The target is bacterial holo-[acyl-carrier-protein] synthase: MRIIGLGTDIVEISRIKAVLEKFSGRFHDRVYTEMELMLGESKSGHIAYYAGRWAAKEAAAKALGCGIGENCAFTDIEILNDDNGRPILTFSGAAAKFAESLNVSEVKLSISHENHYAVATVIICGEDN

The starting nanobody, numbered sequentially rather than by an antibody scheme: QVKLEESGGGSVQAGGSLRLSCAASGHIYSLYVMGWFRQVPGKEREGVARILRSEGATWYADSVRDRFTISQDNAKNTVYLQMNSLKLEDTAIYYCTLEQRGVEVFGGRYQVWGQGTQVTVSS

Modelled complex:
């Protein structure tokens, strides 16, 4: 097992709030999957939830080494929760193909936030060549 | 393989209630959403209600909001749809569905449909 990449990203929650209020449905559909939206709509602190997911997607793209773009759309990255509330990140679409080409076998994610900021760290691991 | 066992359909007069149940068995991962779609013959299936296992987040179609309630028993991988204040337009075949993610990094979307349960609302 080897580390392929590491990414971290930090966002100001008030900036995400402003973007969500300004672009509403158009922003939501371009960044979040249907299941992520379903969960976010159920939360009382939903801005922090969306900020954390944004940071996680940015961190994942950095860890892959491609950034958000042709090889890694926001909606190619999905973060849901397990039974203990731990975030679980998976790739689909173009991001999955890119990760597969790098022999990715495991992704680790941690998200944290306080009143003003959300931060995410992603470690991408693969099998030895 | 995942299998969905549906029950609880039938006939009821308008204003009445029914409760549907759907139990999933087989290779069930912890990350899934379950729920119901419905179909009137000759029309497309439409979503009715969905529940996300891990946090219990729910979604309802506007036409059933405040009348239908979805709930879950995670120990049994079972969901229930309580349908109150039933209307003639609620008559349809109700299909249970489970959509899950595998545990691997490239966990593709995996969706299963039940055989369907007839609900008939009469005046």
């Amino acid at each position: 097992m080897r580390i392929i990449g590491l990414g971290t990203d930090i966002v100001e929650i008030s900036r995400i709030k402003a973007v969500l209020e300004k672009f509403s449905g158009r922003f939501h559909d371009r960044v979040y999957t249907e299941m992520e939206l379903m969960l976010g709509e159920s939360k009382s602190g939903h801005i922090a939830y969306y900020a954390g997911r944004w940071a996680a997607k940015e961190a994942a793209a950095k860890a892959l080494g491609c950034g958000i773009g042709e090889n890694c759309a926001f909606t190619d990255i999905e973060i849901l929760n397990d039974d203990n509330g731990r975030p679980i990140l998976t790739f689909s679409g173009a991001a999955a193909k890119f990760a597969e080409s790098l022999n990715v076998s495991e992704v680790k994610l941690s998200i944290s936030h306080e009143n003003h900021y959300a931060v995410a760290t992603v470690i991408i691991c693969g099998e030895d060549n | 393989q995942v299998k969905l066992e549906e029950s609880g359909g039938g006939s009821v007069q308008a204003g009445g209630s029914l409760r549907l149940s759907c139990a999933a068995s087989g290779h069930i991962y912890s990350l899934y959403v379950m729920g119901w779609f419905r179909q009137v013959p000759g029309k497309e299936r439409e979503g009715v209600a969905r529940i996300l296992r891990s946090e219990g987040a729910t979604w309802y179609a506007d036409s059933v909001r405040d009348r239908f309630t979805i709930s879950q028993d995670n120990a049994k991988n079972t969901v229930y749809l309580q349908m109150n204040s039933l209307k003639l337009e609620d008559t349809a075949i109700y299909y249970c569905t489970l959509e899950q993610r595998g545990v691997e990094v490239f966990g593709g979307r995996y969706q299963v449909w039940g055989q369907g349960t007839q609900v008939t609302v009469s005046s």

All structures and binding outcomes here are predictions from modelled interfaces, not measurements.

## Design 1: S54H+E99I

Binder S54, in CDR2, hydrogen-bonded to the backbone of target N81, while E99, in CDR3, rested against target M35. With both replaced, predicted affinity decreased sharply. No reliable binding pose emerged, so contacts could not explain the loss, and the starting nanobody remained the reference.

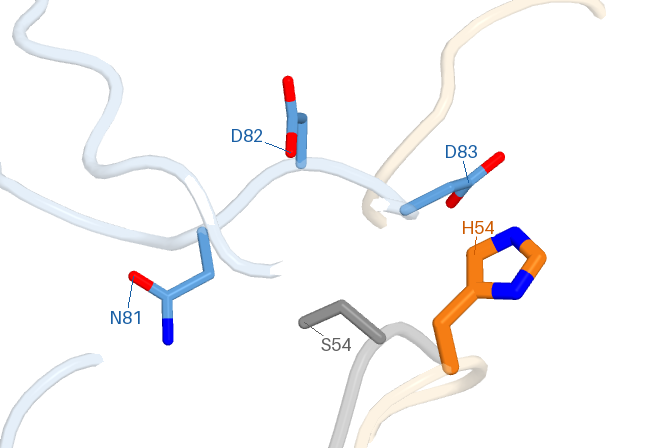
S54H near target N81, D82 and D83, with the old side chain gray, the new one orange and target residues blue. These views use one predicted model apiece and draw its polar contacts as dashes; the discussion ignores those that don't recur across predictions.

## Design 2: E104H

Binder E104, in CDR3, only grazed target T90. Histidine ranked better, and this design became the reference. H104 made the same marginal contact, leaving the gain unexplained.

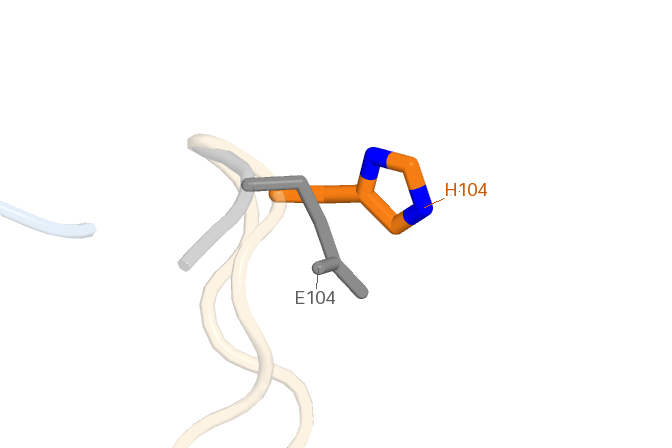
E104H, with no target residue close enough to draw.

## Design 3: S54V

Binder S54, hydrogen-bonded to the target's N81 backbone, was now replaced alone. The design was predicted to bind more weakly. Valine merely brushed target N81, D82 and D83, and binder L31 lost contact with target I88. Losing the serine hydroxyl, and with it the hydrogen bond, was the likely cause.

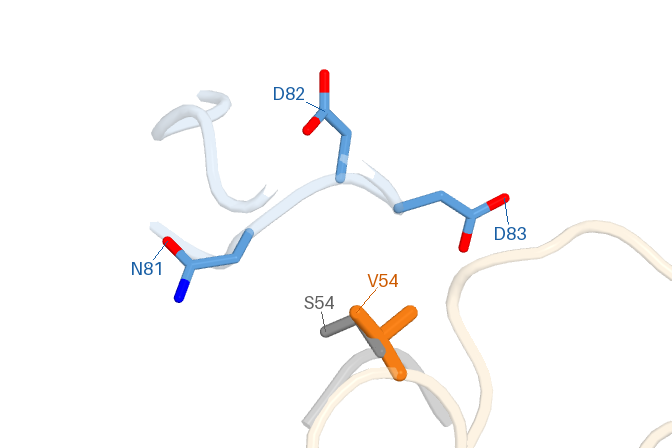
S54V beside target N81, D82 and D83.

## Design 4: L52Y

Binder L52, in CDR2, lay against target M35. The predicted effect of tyrosine was negative. Yet it also reached target M38, L39 and L80 and hydrogen-bonded to the N81 backbone. Binder E99 lost its contact with target M35, suggesting that the larger ring fitted at its neighbours' expense.

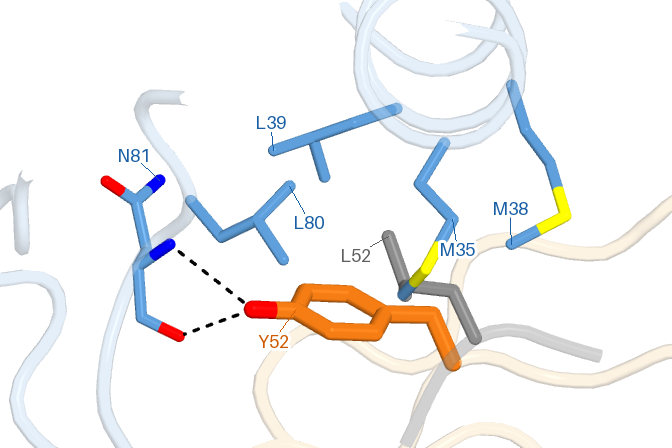
L52Y among target M35, M38, L39, L80 and N81.

## Design 5: S54I+V105G

Binder S54 bonded to target N81. V105, in CDR3, shared a backbone hydrogen bond with target F91 and nestled against target S105, E106 and V107. The pair of substitutions ranked worse. I54 traded its hydrogen bond for contact with target D82 and D83, while G105 only skimmed target L89. Glycine's flexibility and lack of a side chain may have loosened CDR3, although its effect was not isolated.

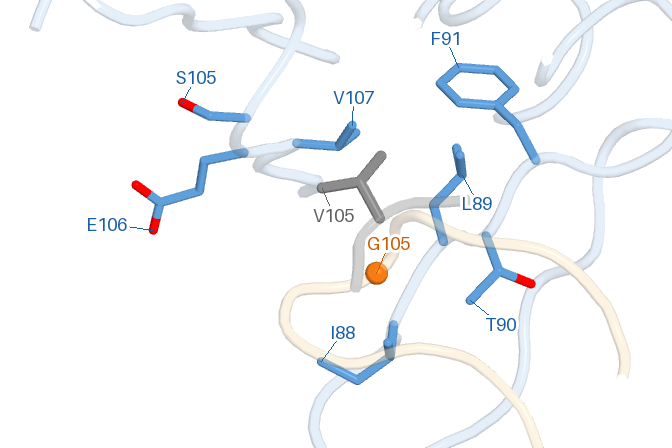
V105G with target I88 to F91 and S105 to V107.

## Design 6: I51A+E99R

Binder I51, in CDR2, scarcely reached target M38, and E99 contacted target M35. Together the substitutions were predicted to diminish binding greatly. Modelling gave no dependable pose, so neither the smaller side chain nor the charge reversal could be singled out.

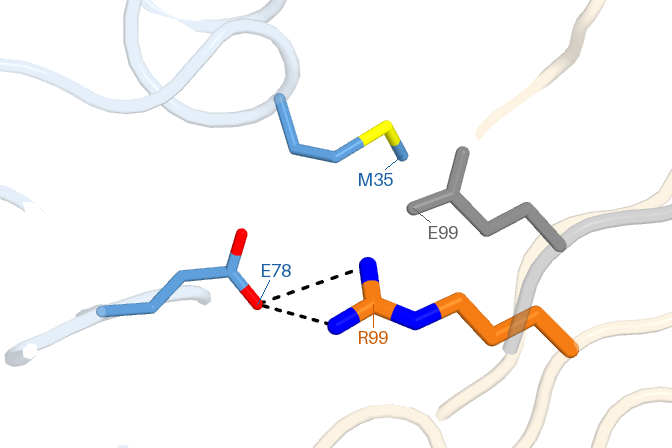
E99R near target M35 and E78.

## Design 7: L31F+G107F

Binder L31, in CDR1, sat against target L80 and I88, while G107, in CDR3, lightly touched target T90 and F91. The design ranked far worse. F31 contacted target N81, D82 and I88, and F107 hardly met target F91. Either ring may have been too bulky for its site.

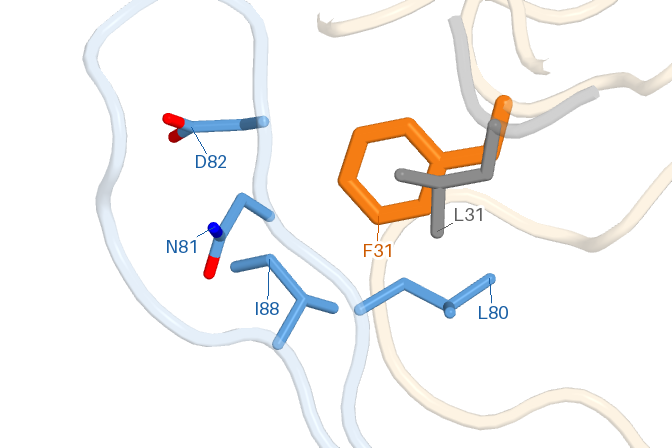
L31F beside target L80, N81, D82 and I88.

## Design 8: V105P+F106V

Binder V105 held the backbone bond to target F91, and F106 leaned on target A96, A99 and E100. Predicted affinity increased, and both substitutions joined E104H in the reference. P105 kept the bond and added contact with target V104, while V106 touched target F91, A96 and E100. Binder H104 gained a hydrogen bond to the backbone of target V104. A stiffer, less bulky loop plausibly fitted better, but neither substitution could be credited alone.

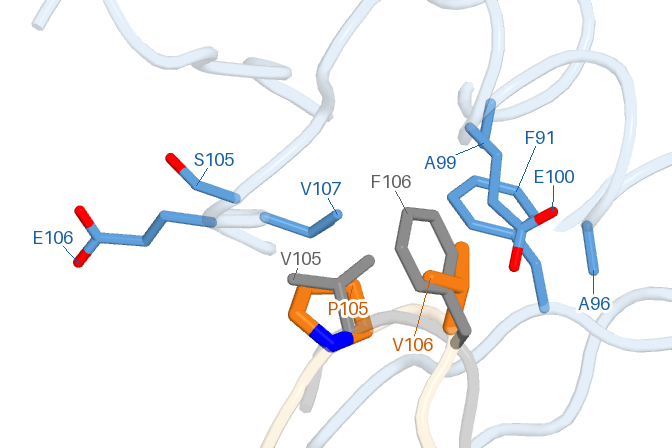
V105P+F106V with target F91, A96, A99, E100 and S105 to V107.

## Design 9: R50Y+E99V

Binder R50, in CDR2, formed a salt bridge with target E34 and touched M38, while binder E99 adjoined target M35. The predicted effect was strongly negative. The new side chains retained the methionine contacts, but the salt bridge disappeared, as did that between binder R53 and target D83. Lost charge pairing probably contributed.

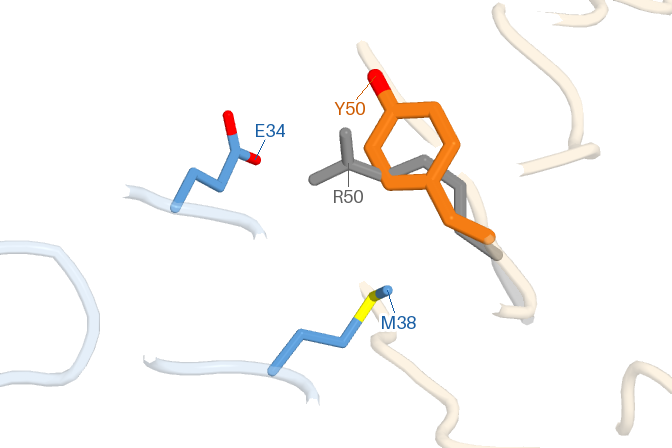
R50Y near target E34 and M38.

## Design 10: R101I+P105V

Binder R101, in CDR3, paired with target E78 and lay along M35. Binder P105 bonded to target F91 and covered target V104 to V107. This design was predicted to bind much more weakly. I101 touched target L80 instead, and although V105 kept the backbone bond, binder H104 lost its own. The missing salt bridge, a looser loop or both could have been responsible.

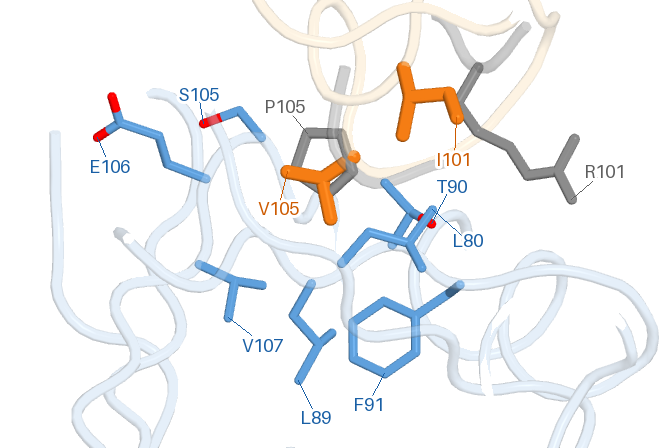
R101I+P105V with target L80, L89 to F91 and S105 to V107.

## Design 11: L31H+H104F

Binder L31 contacted target I88, and H104 hydrogen-bonded to the backbone of target V104. Predicted affinity decreased steeply. H31 left I88 and bonded to the target's N81 backbone, while binder S54 lost its bond there, possibly through competition. F104, whose ring cannot form histidine's hydrogen bond, settled against target T90. Either change might have driven the decline.

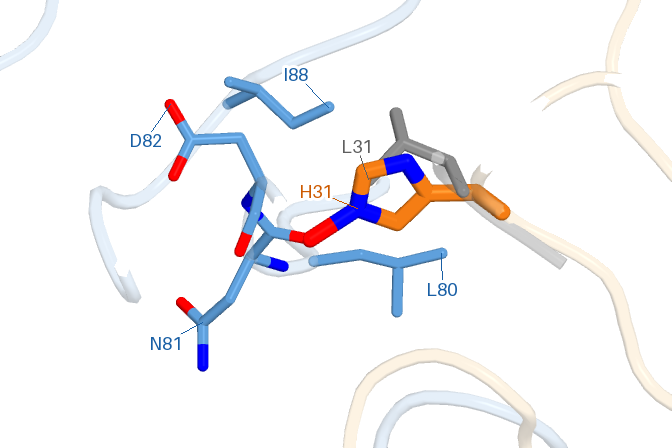
L31H beside target L80, N81, D82 and I88.

## Design 12: E99D

Binder E99, resting on target M35, was shortened by one methylene with its charge preserved. The design ranked worse. D99 hardly reached M35, and binder L52 lost that contact too. Side-chain length therefore seemed to matter, with negative charge alone insufficient.

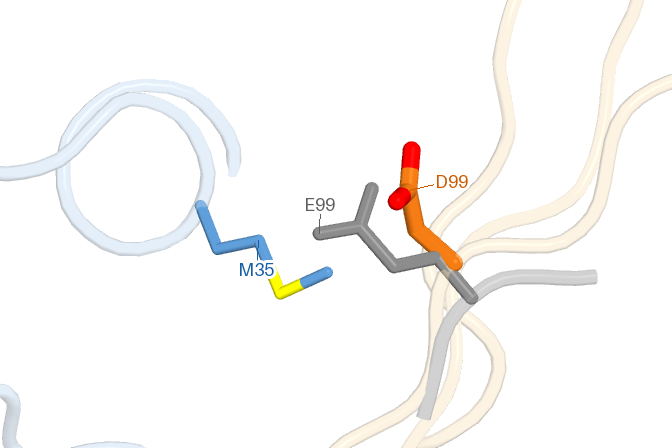
E99D next to target M35.

## Design 13: Y29S+V106P

Binder Y29, in CDR1, had no persistent target contact, whereas V106 touched target F91, A96 and E100. The pair was predicted to boost binding and was carried into the reference. P106 took over the backbone bond to target F91 from binder P105 and lay against target F91 and V104 to V107. Consecutive prolines may have held the loop in a favorable shape, though a contribution from Y29S could not be excluded.

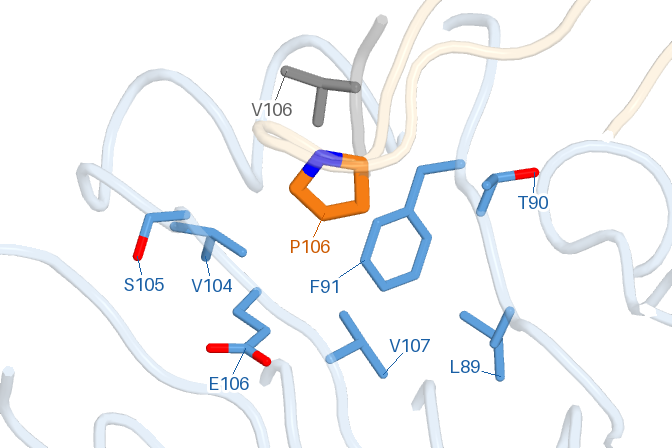
V106P with target L89 to F91 and V104 to V107.

## Design 14: L52F

Binder L52 again began in contact with target M35. Phenylalanine decreased predicted affinity. It added contacts with target M38 and L39, but binder P106 lost its backbone bond and binder R109 its salt bridge to target E78. As with tyrosine, a ring here appeared to disturb the interface elsewhere.

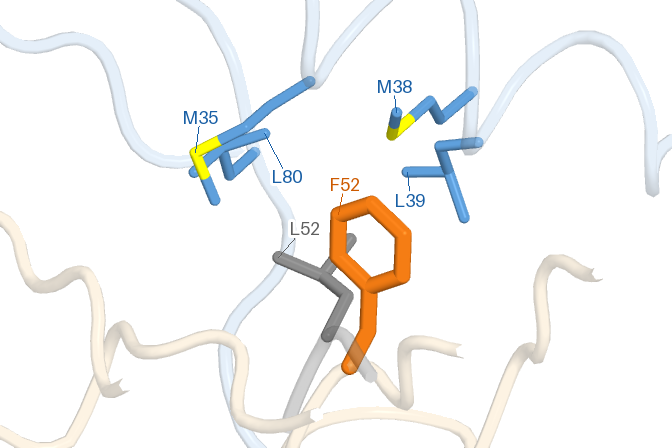
L52F among target M35, M38, L39 and L80.

## Design 15: R101I+H104Y

Binder R101 formed a salt bridge with target E78, and H104 rested on target E106. The design ranked far below the reference. Y104 made extensive contacts, including a hydrogen bond to the target's L89 backbone, and I101 met target L80 and I88. However, the pose shifted, and both the salt bridge and binder P106's backbone bond vanished. A second large loss involving R101I implicated the arginine without isolating it.

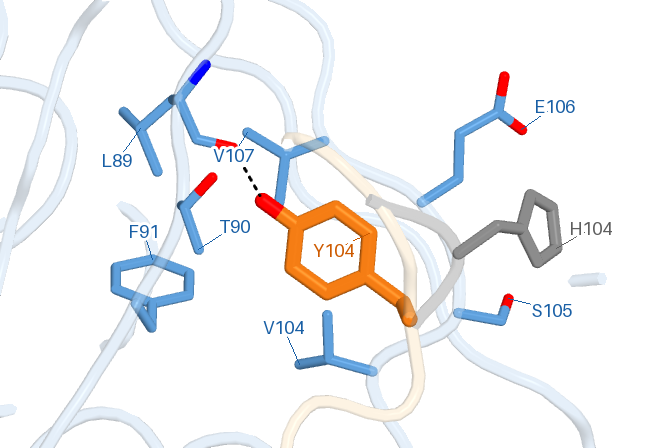
H104Y with target L89 to F91 and V104 to V107.

## Design 16: G102A

Binder G102, in CDR3, made only glancing contact with target T90. Predicted affinity was essentially unchanged, and the reference was retained. Alanine stayed equally peripheral. Contacts gained by binder L31, V33 and P105 may have offset those lost by P106, including its backbone bond.

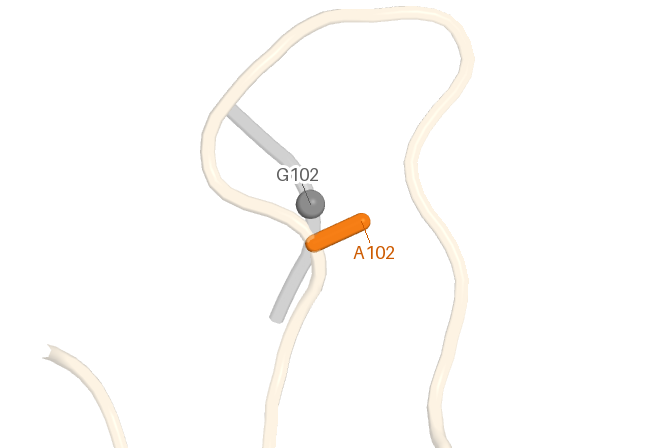
G102A, with no target residue near enough to show.

## What the predictions favor

Design 13 was the best overall. It carried Y29S+E104H+V105P+F106P relative to the start and was predicted to bind far more tightly, with a confidently modelled interface.

Its sequence: QVKLEESGGGSVQAGGSLRLSCAASGHISSLYVMGWFRQVPGKEREGVARILRSEGATWYADSVRDRFTISQDNAKNTVYLQMNSLKLEDTAIYYCTLEQRGVHPPGGRYQVWGQGTQVTVSS

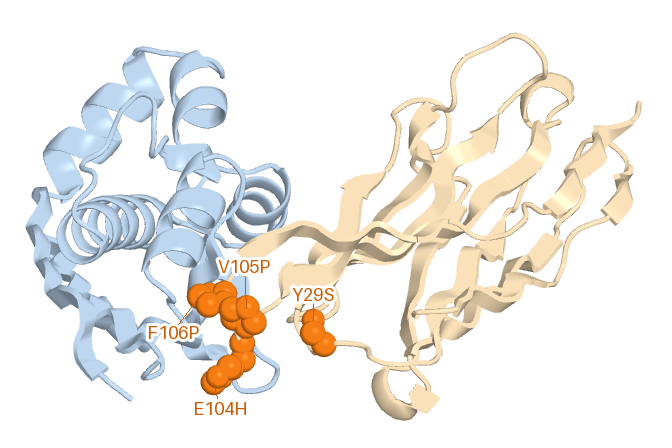
The final complex, with the target pale blue, the binder pale orange and side chains that differ from the start as orange spheres.

The predictions favor a compact, probably rigid CDR3 segment that hydrogen-bonds to the backbone of target F91 and covers target V104 to V107. Histidine at binder position 104 followed by two prolines served best among the combinations tried.

They also favor moderately sized binder side chains at the hydrophobic patches: L31 against target I88, and V33, L52 and the full length of E99 against target M35. Around these, the best model retained a small hydrogen-bonding residue, binder S54, at target N81, and salt bridges from binder R50, R53 and E55 to target E34, D83 and K43, respectively. Binder R101 and R109 both paired with target E78.

Single substitutions argue against aromatic rings at binder position 52, valine at 54 and a shorter acid at 99. Paired substitutions warn, less conclusively, against replacing binder L31, R50 or R101. Extra local contacts did not improve predicted binding when they cost these arginines' salt bridges.